# Side-chain changes in an antibody Fv modelled against a bacterial ThiamineS protein

The starting design was an antibody Fv that sat against the strands and neighbouring loops of a bacterial ThiamineS protein.

Target sequence: MVQITVKLFATLRNNRFKVDIREYPEGTTVLQVAEDLEIPEEELAITMVNGILLDVKHVLQDGDTLALFPPVGGG

Starting design: VH: QITLKESGPTLVKPTQTLTLTCTFSGFSIATDPPYASWIRQPPGKALEWLALILDEDFKANNPSLKSRLTVTKDTSKNQVVLTMTNMDPVDTATYYCARARGYFYYGYWGQGTLVTVSS VL: DIQMTQSPSSLSTSVGDRVTITCRASQGIDNKLAWYQQKPGKAPKLLIYEASRLQSGVASRFSGSGSGTDFTFTISSLQPEDVATYFCQQYYIGPLTFGQGTKLEIK

Modelled complex:
């Protein structure tokens, strides 16, 4: 199990949380965390791990901070 | 209509700290996140991404410059602020602030400000 | 870090000609590529995002294609106002990186 700090931004917080600490199996990707949180892929524009912009296929490690952002400005 | 404007010194000496501000017009960063980046362009060279601030809780710096860069926002002035320490002549460049659209591609740019680092 | 290699570095051609500029990424970036136009003394202007999507208000003579590592930017019929330097930019992973640019001139 890996422990991930998940930070949600803007509308992704609605009916969810701002920050939460979650546990996932080893090998869990950013996309799988978004799916667990029921975030549709079209609402997931920006992903950052430990302050680094990364792709949704990135495999998370124990102690990582994951930040998820929706599309900016409706456009 | 959203606009961005960079301001700050145009000449700094080596080892000094550079502080640049990006002033937003057309919206308030107190109510809407800035989604801003600092990007520089040395004369005749490629653009180099320096740092971003989506909001105060979500920032990233270019790893090659990480310890030299600090980005903050000042909601009372509707500004994002870049601080860059230990300036060197190789840091001579036009410095831009820009606002992201959806992903980190930039539809809104300031006019840029040339910063010359010279004795 | 992902390096973006642009070619050619400069290009001189005639009004009405088709212009092709290429950009190669050092690793796969899916379609996370943007193209910018920059005129002397001005900030870059976004032309294309997601490799092929035209930014609102940009003339239809500009287009982009490609995915993965190889990308192409095209001006179908060069106009005098298109004299500028053109840059690609990847936004797949950090740090965000730009091509060195292609300076486009008219003969």
């Amino acid at each position: 199990m890996v422990q991930i700090t998940v930070k949600l931004f803007a509308t992704l917080r609605n009916n969810r949380f701002k920050v939460d600490i979650r546990e996932y199996p080893e090998g869990t990707t950013v996309l799988q965390v978004a799916e667990d949180l029921e975030i549709p892929e079209e609402e997931l524009a920006i992903t950052m791990v430990n302050g680094i912009l990364l792709d949704v296929k990135h495999v998370l490690q124990d102690g990582d901070t994951l930040a998820l952002f929706p599309p900016v400005g409706g456009g | 209509q959203i606009t961005l404007k960079e301001s700050g010194p145009t000449l700094v000496k080596p080892t000094q700290t550079l502080t640049l501000t990006c002033t937003f017009s057309g919206f308030s960063i107190a109510t809407d996140p800035p989604y801003a980046s600092w990007i520089r362009q040395p004369p005749g060279k490629a653009l180099e991404w320096l740092a971003l601030i989506l909001d105060e809780d979500f920032k990233a710096n270019n790893p090659s410059l990480k310890s030299r860069l600090t980005v903050t926002k000042d909601t009372s002035k509707n500004q994002v602020v870049l601080t860059m320490t230990n300036m060197d002549p190789v840091d001579t460049a036009t410095y831009y602030c820009a606002r992201a659209r959806g992903y980190f591609y930039y539809g809104y740019w300031g006019q840029g400000t040339l910063v010359t680092v010279s004795s | 870090d992902i390096q973006m290699t642009q070619s050619p570095s400069s290009l001189s051609t005639s009004v009405g000609d088709r212009v092709t500029i290429t950009c190669r990424a050092s690793q796969g970036i899916d379609n996370k590529l943007a193209w910018y136009q920059q005129k002397p003394g001005k900030a870059p202007k976004l032309l294309i995002y997601e490799a092929s999507r035209l930014q609102s208000g940009v003339a239809s003579r500009f287009s982009g294609s490609g995915s993965g590592t190889d990308f192409t930017f095209t001006i179908s019929s060069l106009q005098p106002e298109d004299v500028a330097t053109y840059f690609c930019q990847q936004y797949y992973i950090g740090p965000l990186t730009f091509g060195q640019g292609t300076k486009l001139e008219i003969k």

All structures and outcomes were computational predictions, not measurements. Binder residues carry the prefix H: (heavy chain) or L: (light chain), target residues carry none, and numbering is sequential along each chain.

The first heavy-chain loop touched Phe9 and Val72. The second covered a largely nonpolar strand surface that included Phe9, Ile46, Met48 and Phe69, and the third met Ala45, Ile46 and Leu53. The third light-chain loop ran along Leu53, Leu54 and Asp55.

## 1. Leucine in place of H:Phe104

H:Phe104, in the third heavy-chain loop, rested against Ile46 and Leu53. All told, the leucine variant was predicted to bind far more strongly, and it became the parent sequence. Leucine kept both contacts, and H:Tyr35 now reached Ile46. A smaller, branched side chain probably fitted this aliphatic patch better than a ring.

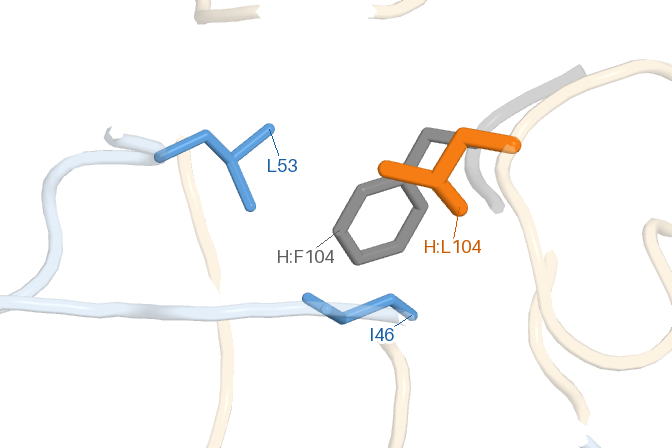
Leucine (orange) in place of H:Phe104 (gray), with target residues Ile46 and Leu53 (blue). The close-ups each come from a single predicted structure, whose polar contacts are dashed; a bond that most other predictions lack is treated as absent in the text.

## 2. Tryptophan in place of H:Leu104

Tryptophan replaced the leucine lying against Ile46 and Leu53. With this change, the binder was expected to bind far worse than the parent sequence. The variant could not be placed reliably on the target. Leucine's advantage over both aromatic residues suggested limited room here.

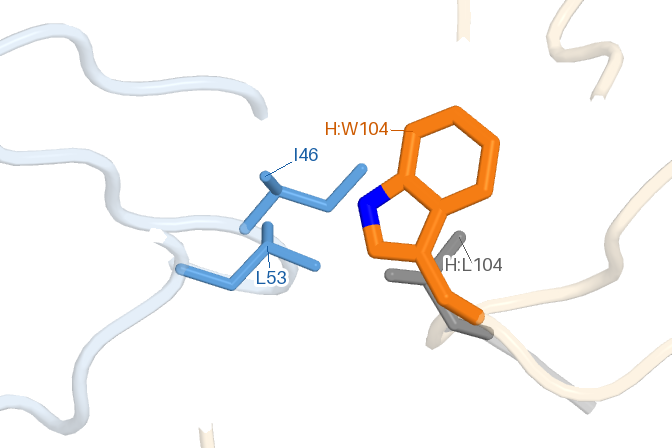
Tryptophan in place of H:Leu104, with target Ile46 and Leu53.

## 3. Glutamine in place of L:Tyr92

L:Tyr92, in the third light-chain loop, leaned on Asp55. By the model's reckoning, the glutamine variant was about as good a binder as the parent sequence, which was retained. Glutamine hydrogen-bonded to Asp55, H:Tyr103 bonded to the Leu44 backbone, and L:Asp30 formed a salt bridge with Lys57. These polar contacts may only have repaid the cost of displacing water.

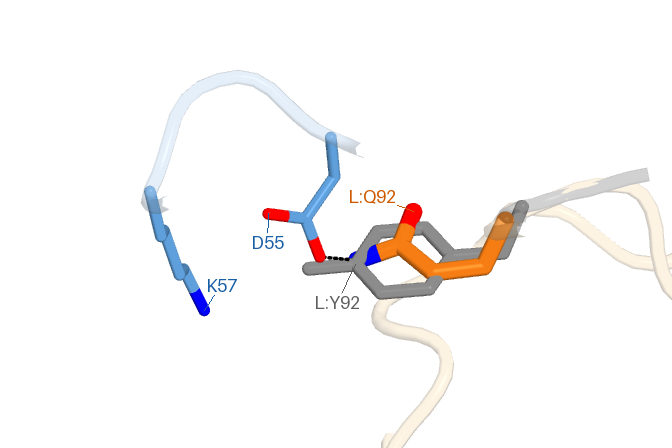
Glutamine in place of L:Tyr92, with target Asp55 and Lys57.

## 4. Serine in place of H:Tyr103

H:Tyr103, in the third heavy-chain loop, lay against Ala45. Given serine instead, the binder was predicted to bind more strongly, and the change was carried forward. Serine still touched Ala45 and also hydrogen-bonded to its backbone. H:Gly102 gained a backbone hydrogen bond with Val72, and L:Asp30 paired with Lys57. The short side chain plausibly let the loop settle against the target's main chain.

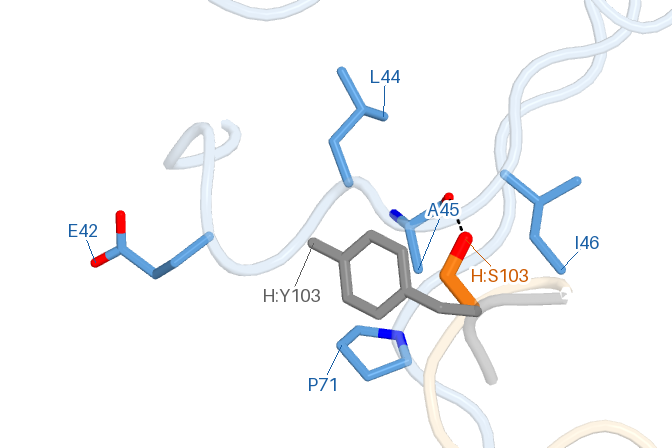
Serine in place of H:Tyr103, with target Glu42, Leu44, Ala45, Ile46 and Pro71.

## 5. Tryptophan in place of H:Ala100

H:Ala100, in the same loop, only grazed Val72. Overall, the tryptophan variant bound far more weakly in the model than the parent sequence. Tryptophan reached Ile46, but H:Leu54 lost that contact and the salt bridge to Lys57 disappeared. The large ring may have crowded out existing interactions.

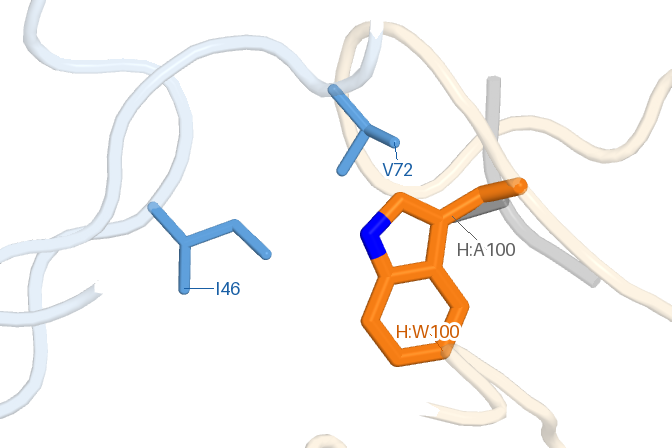
Tryptophan in place of H:Ala100, with target Ile46 and Val72.

## 6. Valine in place of H:Leu54

H:Leu54, in the second heavy-chain loop, spanned Ile46, Met48 and Phe69. With valine there, the binder was expected to bind worse than the parent sequence. Valine touched only Phe69, apparently being too short to cover the whole nonpolar patch.

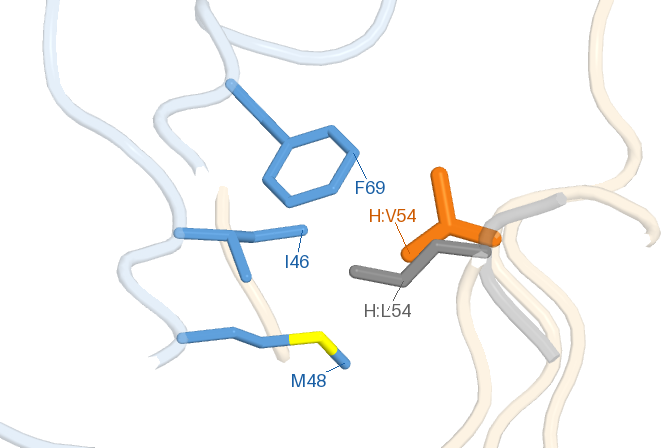
Valine in place of H:Leu54, with target Ile46, Met48 and Phe69.

## 7. Threonine in place of H:Ser103

H:Ser103 touched Ala45 and hydrogen-bonded to its backbone. The model judged the threonine variant a weaker binder than the parent sequence. Threonine kept the contact but not the bond. L:Tyr92 also lost its bond to Asp55, although H:Tyr35 gained one to the Pro70 backbone. The added methyl group perhaps turned the hydroxyl away from its partner.

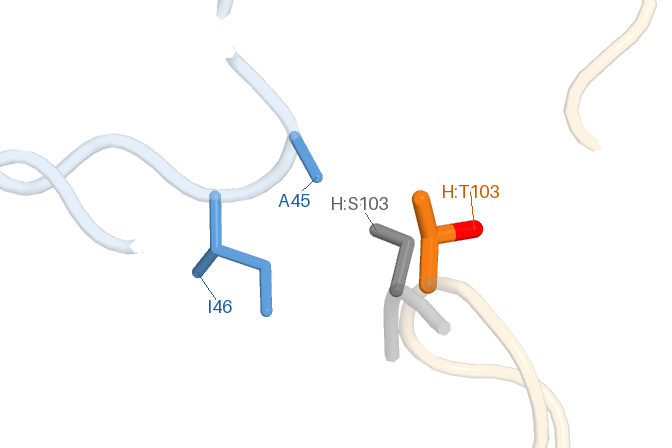
Threonine in place of H:Ser103, with target Ala45 and Ile46.

## 8. Leucine in place of H:Tyr108

H:Tyr108, at the end of the third heavy-chain loop, hydrogen-bonded to the Gly75 backbone. Changed to leucine, the binder was predicted to bind less strongly than the parent sequence. Leucine made no lasting target contact, H:Phe58 left Met48, and H:Ser103 no longer rested against Ala45. Loss of the hydrogen bond may have loosened the fit in this parent.

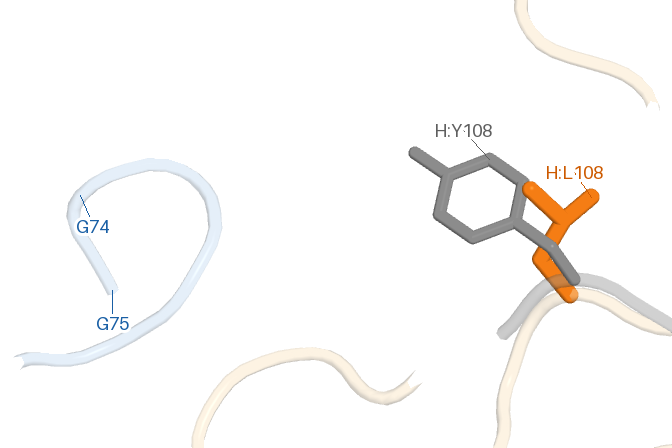
Leucine in place of H:Tyr108, with target Gly74 and Gly75.

## 9. Valine in place of H:Arg101

H:Arg101, in the same loop, brushed Val72 and Gly74. On balance, the valine variant was computed to bind more strongly, and it became the parent sequence. Valine only skimmed Val72, so the contacts did not explain the gain.

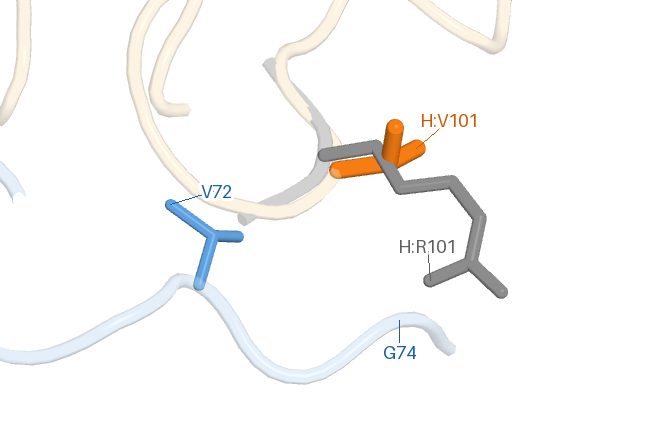
Valine in place of H:Arg101, with target Val72 and Gly74.

## 10. Phenylalanine in place of H:Arg99

H:Arg99, near the start of that loop, made slight contact with Val72. With phenylalanine there, the binder was expected to bind far worse than the parent sequence. The ring pressed against Val72, while H:Tyr35 gained contacts with Ile46, Phe69 and the Pro70 backbone. These additions left the loss unexplained, though arginine may have supported the loop's shape.

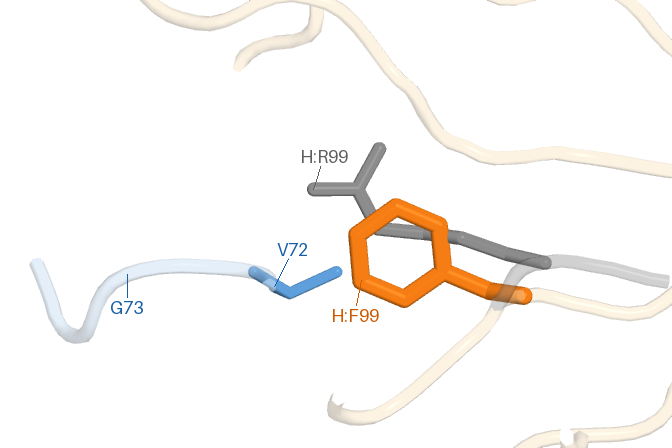
Phenylalanine in place of H:Arg99, with target Val72 and Gly73.

## 11. Leucine in place of H:Tyr108, alongside H:Val101

This change recurred in the parent sequence carrying H:Val101, where H:Tyr108 had no persistent target contact. By the model's estimate, the variant was about as good a binder as its parent. Leucine likewise held no contact. Unlike in variant 8, there was no bond to Gly75 to lose, which may account for the difference.

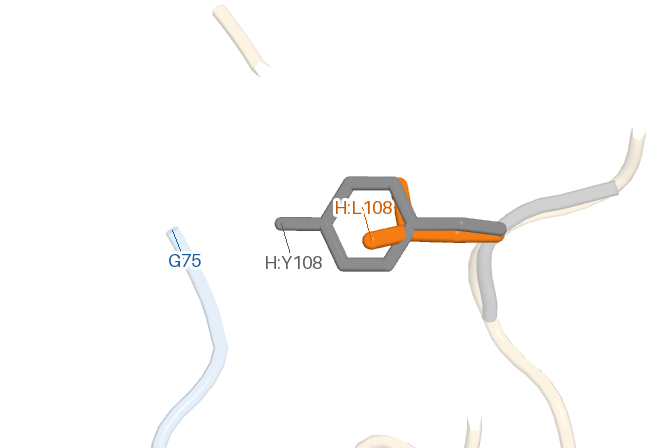
Leucine in place of H:Tyr108, with target Gly75.

## 12. Alanine in place of L:Tyr92

L:Tyr92 now both touched and hydrogen-bonded to Asp55. Trimmed to alanine there, the binder was predicted to bind about as strongly, and the parent sequence was kept. Alanine only brushed Leu53, Leu54 and Asp55. Among other shifts, H:Trp49 and H:Leu52 left Leu53, while H:Glu56 formed a salt bridge with Arg13. Together with the glutamine variant, this suggested that tyrosine was dispensable here.

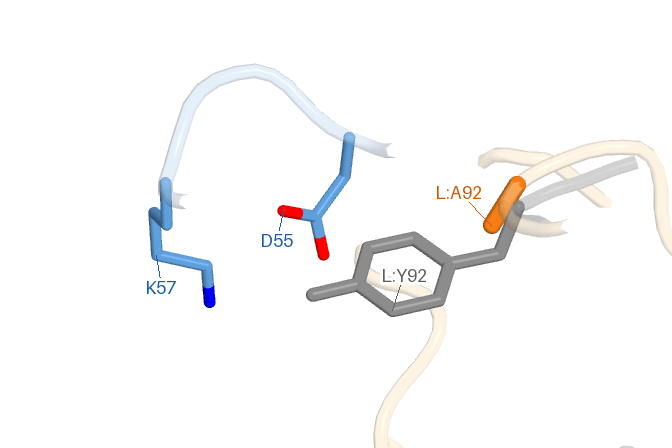
Alanine in place of L:Tyr92, with target Asp55 and Lys57.

## 13. Isoleucine in place of H:Val101

H:Val101 lightly touched Val72. All told, the isoleucine variant's modelled binding was about the same, and valine was retained. Isoleucine grazed the stretch from Val72 to Gly75, probably too loosely for its extra carbon to matter.

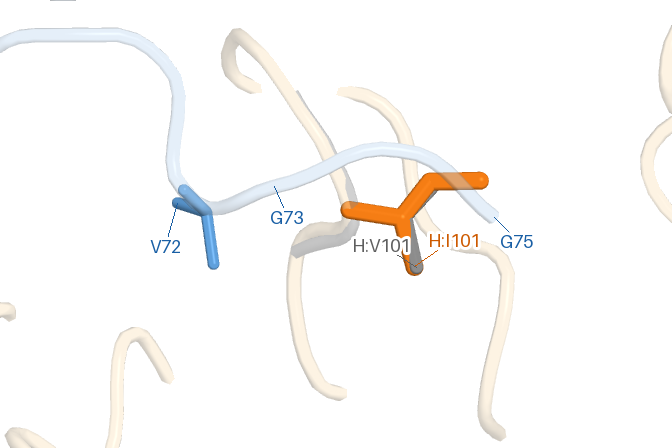
Isoleucine in place of H:Val101, with target Val72, Gly73 and Gly75.

## 14. Tryptophan in place of L:Ile93

L:Ile93, in the third light-chain loop, sat against the target's Leu54. With tryptophan substituted, the binder was expected to bind worse than the parent sequence. The ring touched both Leu54 and Asp55, but the framework residue H:Trp49 lost Leu53. Extra bulk may have disturbed the binder's seating on this target loop.

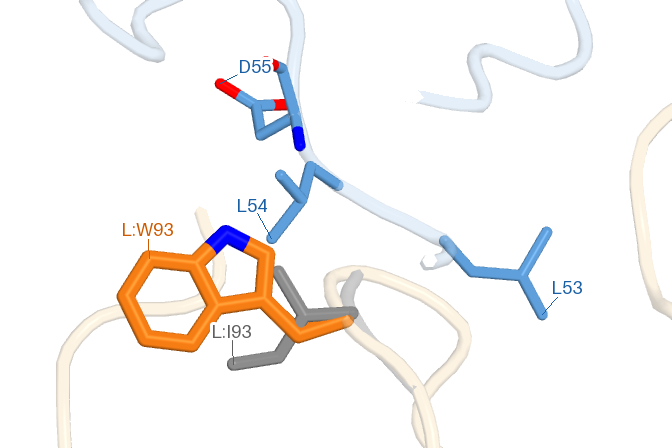
Tryptophan in place of L:Ile93, with target Leu53, Leu54 and Asp55.

## 15. Aspartate in place of H:Gly102

H:Gly102, in the third heavy-chain loop, shared a backbone hydrogen bond with Val72. The model rated the aspartate variant a far weaker binder than the parent sequence. The bond survived and aspartate met Pro71, while H:Tyr35 gained Phe69 and H:Phe58 lost Lys7. A charge against nonpolar proline was probably costly, and the loop may also have needed glycine's flexibility.

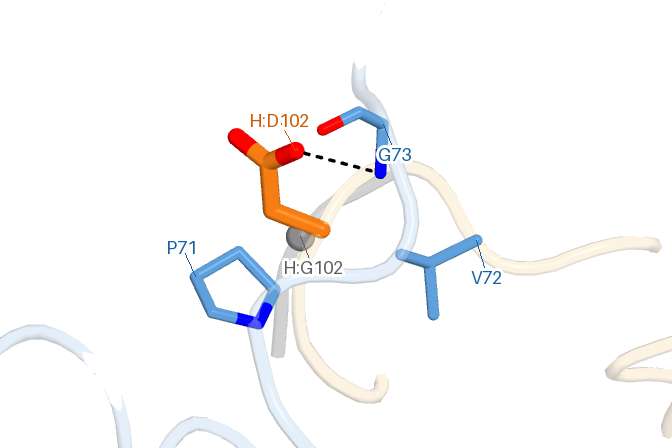
Aspartate in place of H:Gly102, with target Pro71, Val72 and Gly73.

## 16. Asparagine in place of H:Leu52

H:Leu52, in the second heavy-chain loop, contacted Leu53. Given asparagine instead, the binder was predicted to bind about as strongly, and the parent sequence stood. Asparagine scarcely reached Met48. Neighbouring residues lost contacts with Lys7, Ile46 and Leu53 but gained others with Phe69 and Arg13, which may have compensated.

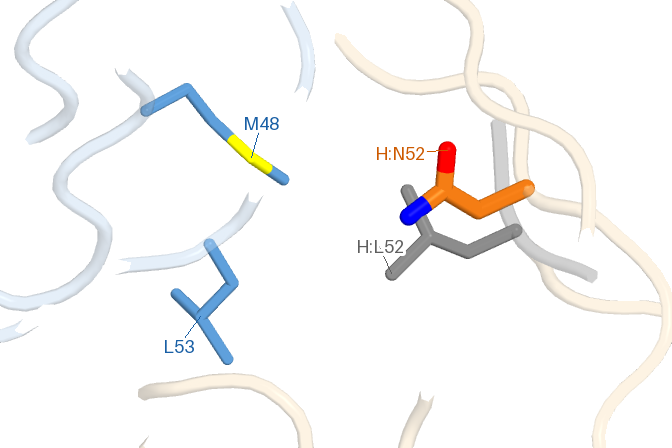
Asparagine in place of H:Leu52, with target Met48 and Leu53.

## The final design and the target's preferences

The best design carried H:Val101, H:Ser103 and H:Leu104, all in the third heavy-chain loop, and was predicted to bind far more strongly than the starting design.

Final design: VH: QITLKESGPTLVKPTQTLTLTCTFSGFSIATDPPYASWIRQPPGKALEWLALILDEDFKANNPSLKSRLTVTKDTSKNQVVLTMTNMDPVDTATYYCARAVGSLYYGYWGQGTLVTVSS VL: DIQMTQSPSSLSTSVGDRVTITCRASQGIDNKLAWYQQKPGKAPKLLIYEASRLQSGVASRFSGSGSGTDFTFTISSLQPEDVATYFCQQYYIGPLTFGQGTKLEIK

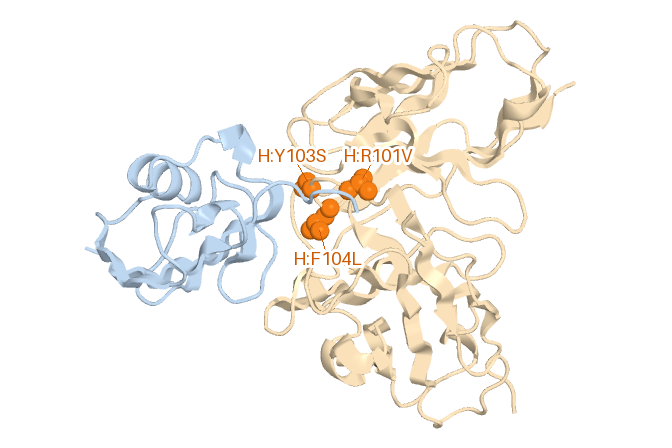
The final complex, with the target pale blue, the binder pale orange and the side chains that differ from the start as orange spheres.

In the confidently modelled final interface, H:Phe58 covered Lys7, Phe9, Ala67 and Phe69, H:Tyr35 met Val72, and H:Trp49 met Leu53. L:Gly94 bonded to the Leu53 backbone, and L:Asp30 paired with Lys57 despite lying near the like-charged Asp55. None of these binder positions was varied.

The predictions favored medium-sized aliphatic side chains on the nonpolar surface: H:Leu104 against Ile46 and Leu53, H:Leu54 across Ile46 and Phe69, and L:Ile93 against the target's Leu54. Along the target backbone they favored small residues, with H:Ser103 bonded to Ala45 and H:Gly102 to Val72. They also favored valine or isoleucine at H:101, and keeping H:Arg99 and H:Ala100. Positions L:92 and H:52 tolerated the changes tried, whereas H:108 accepted leucine only in the parent lacking the Gly75 bond.

The predictions disfavored aromatic bulk at H:99, H:100, H:103, H:104 and L:93, aspartate at H:102, threonine at H:103 and valine at H:54. Side chains that fitted the available space generally fared better than those that merely added contacts.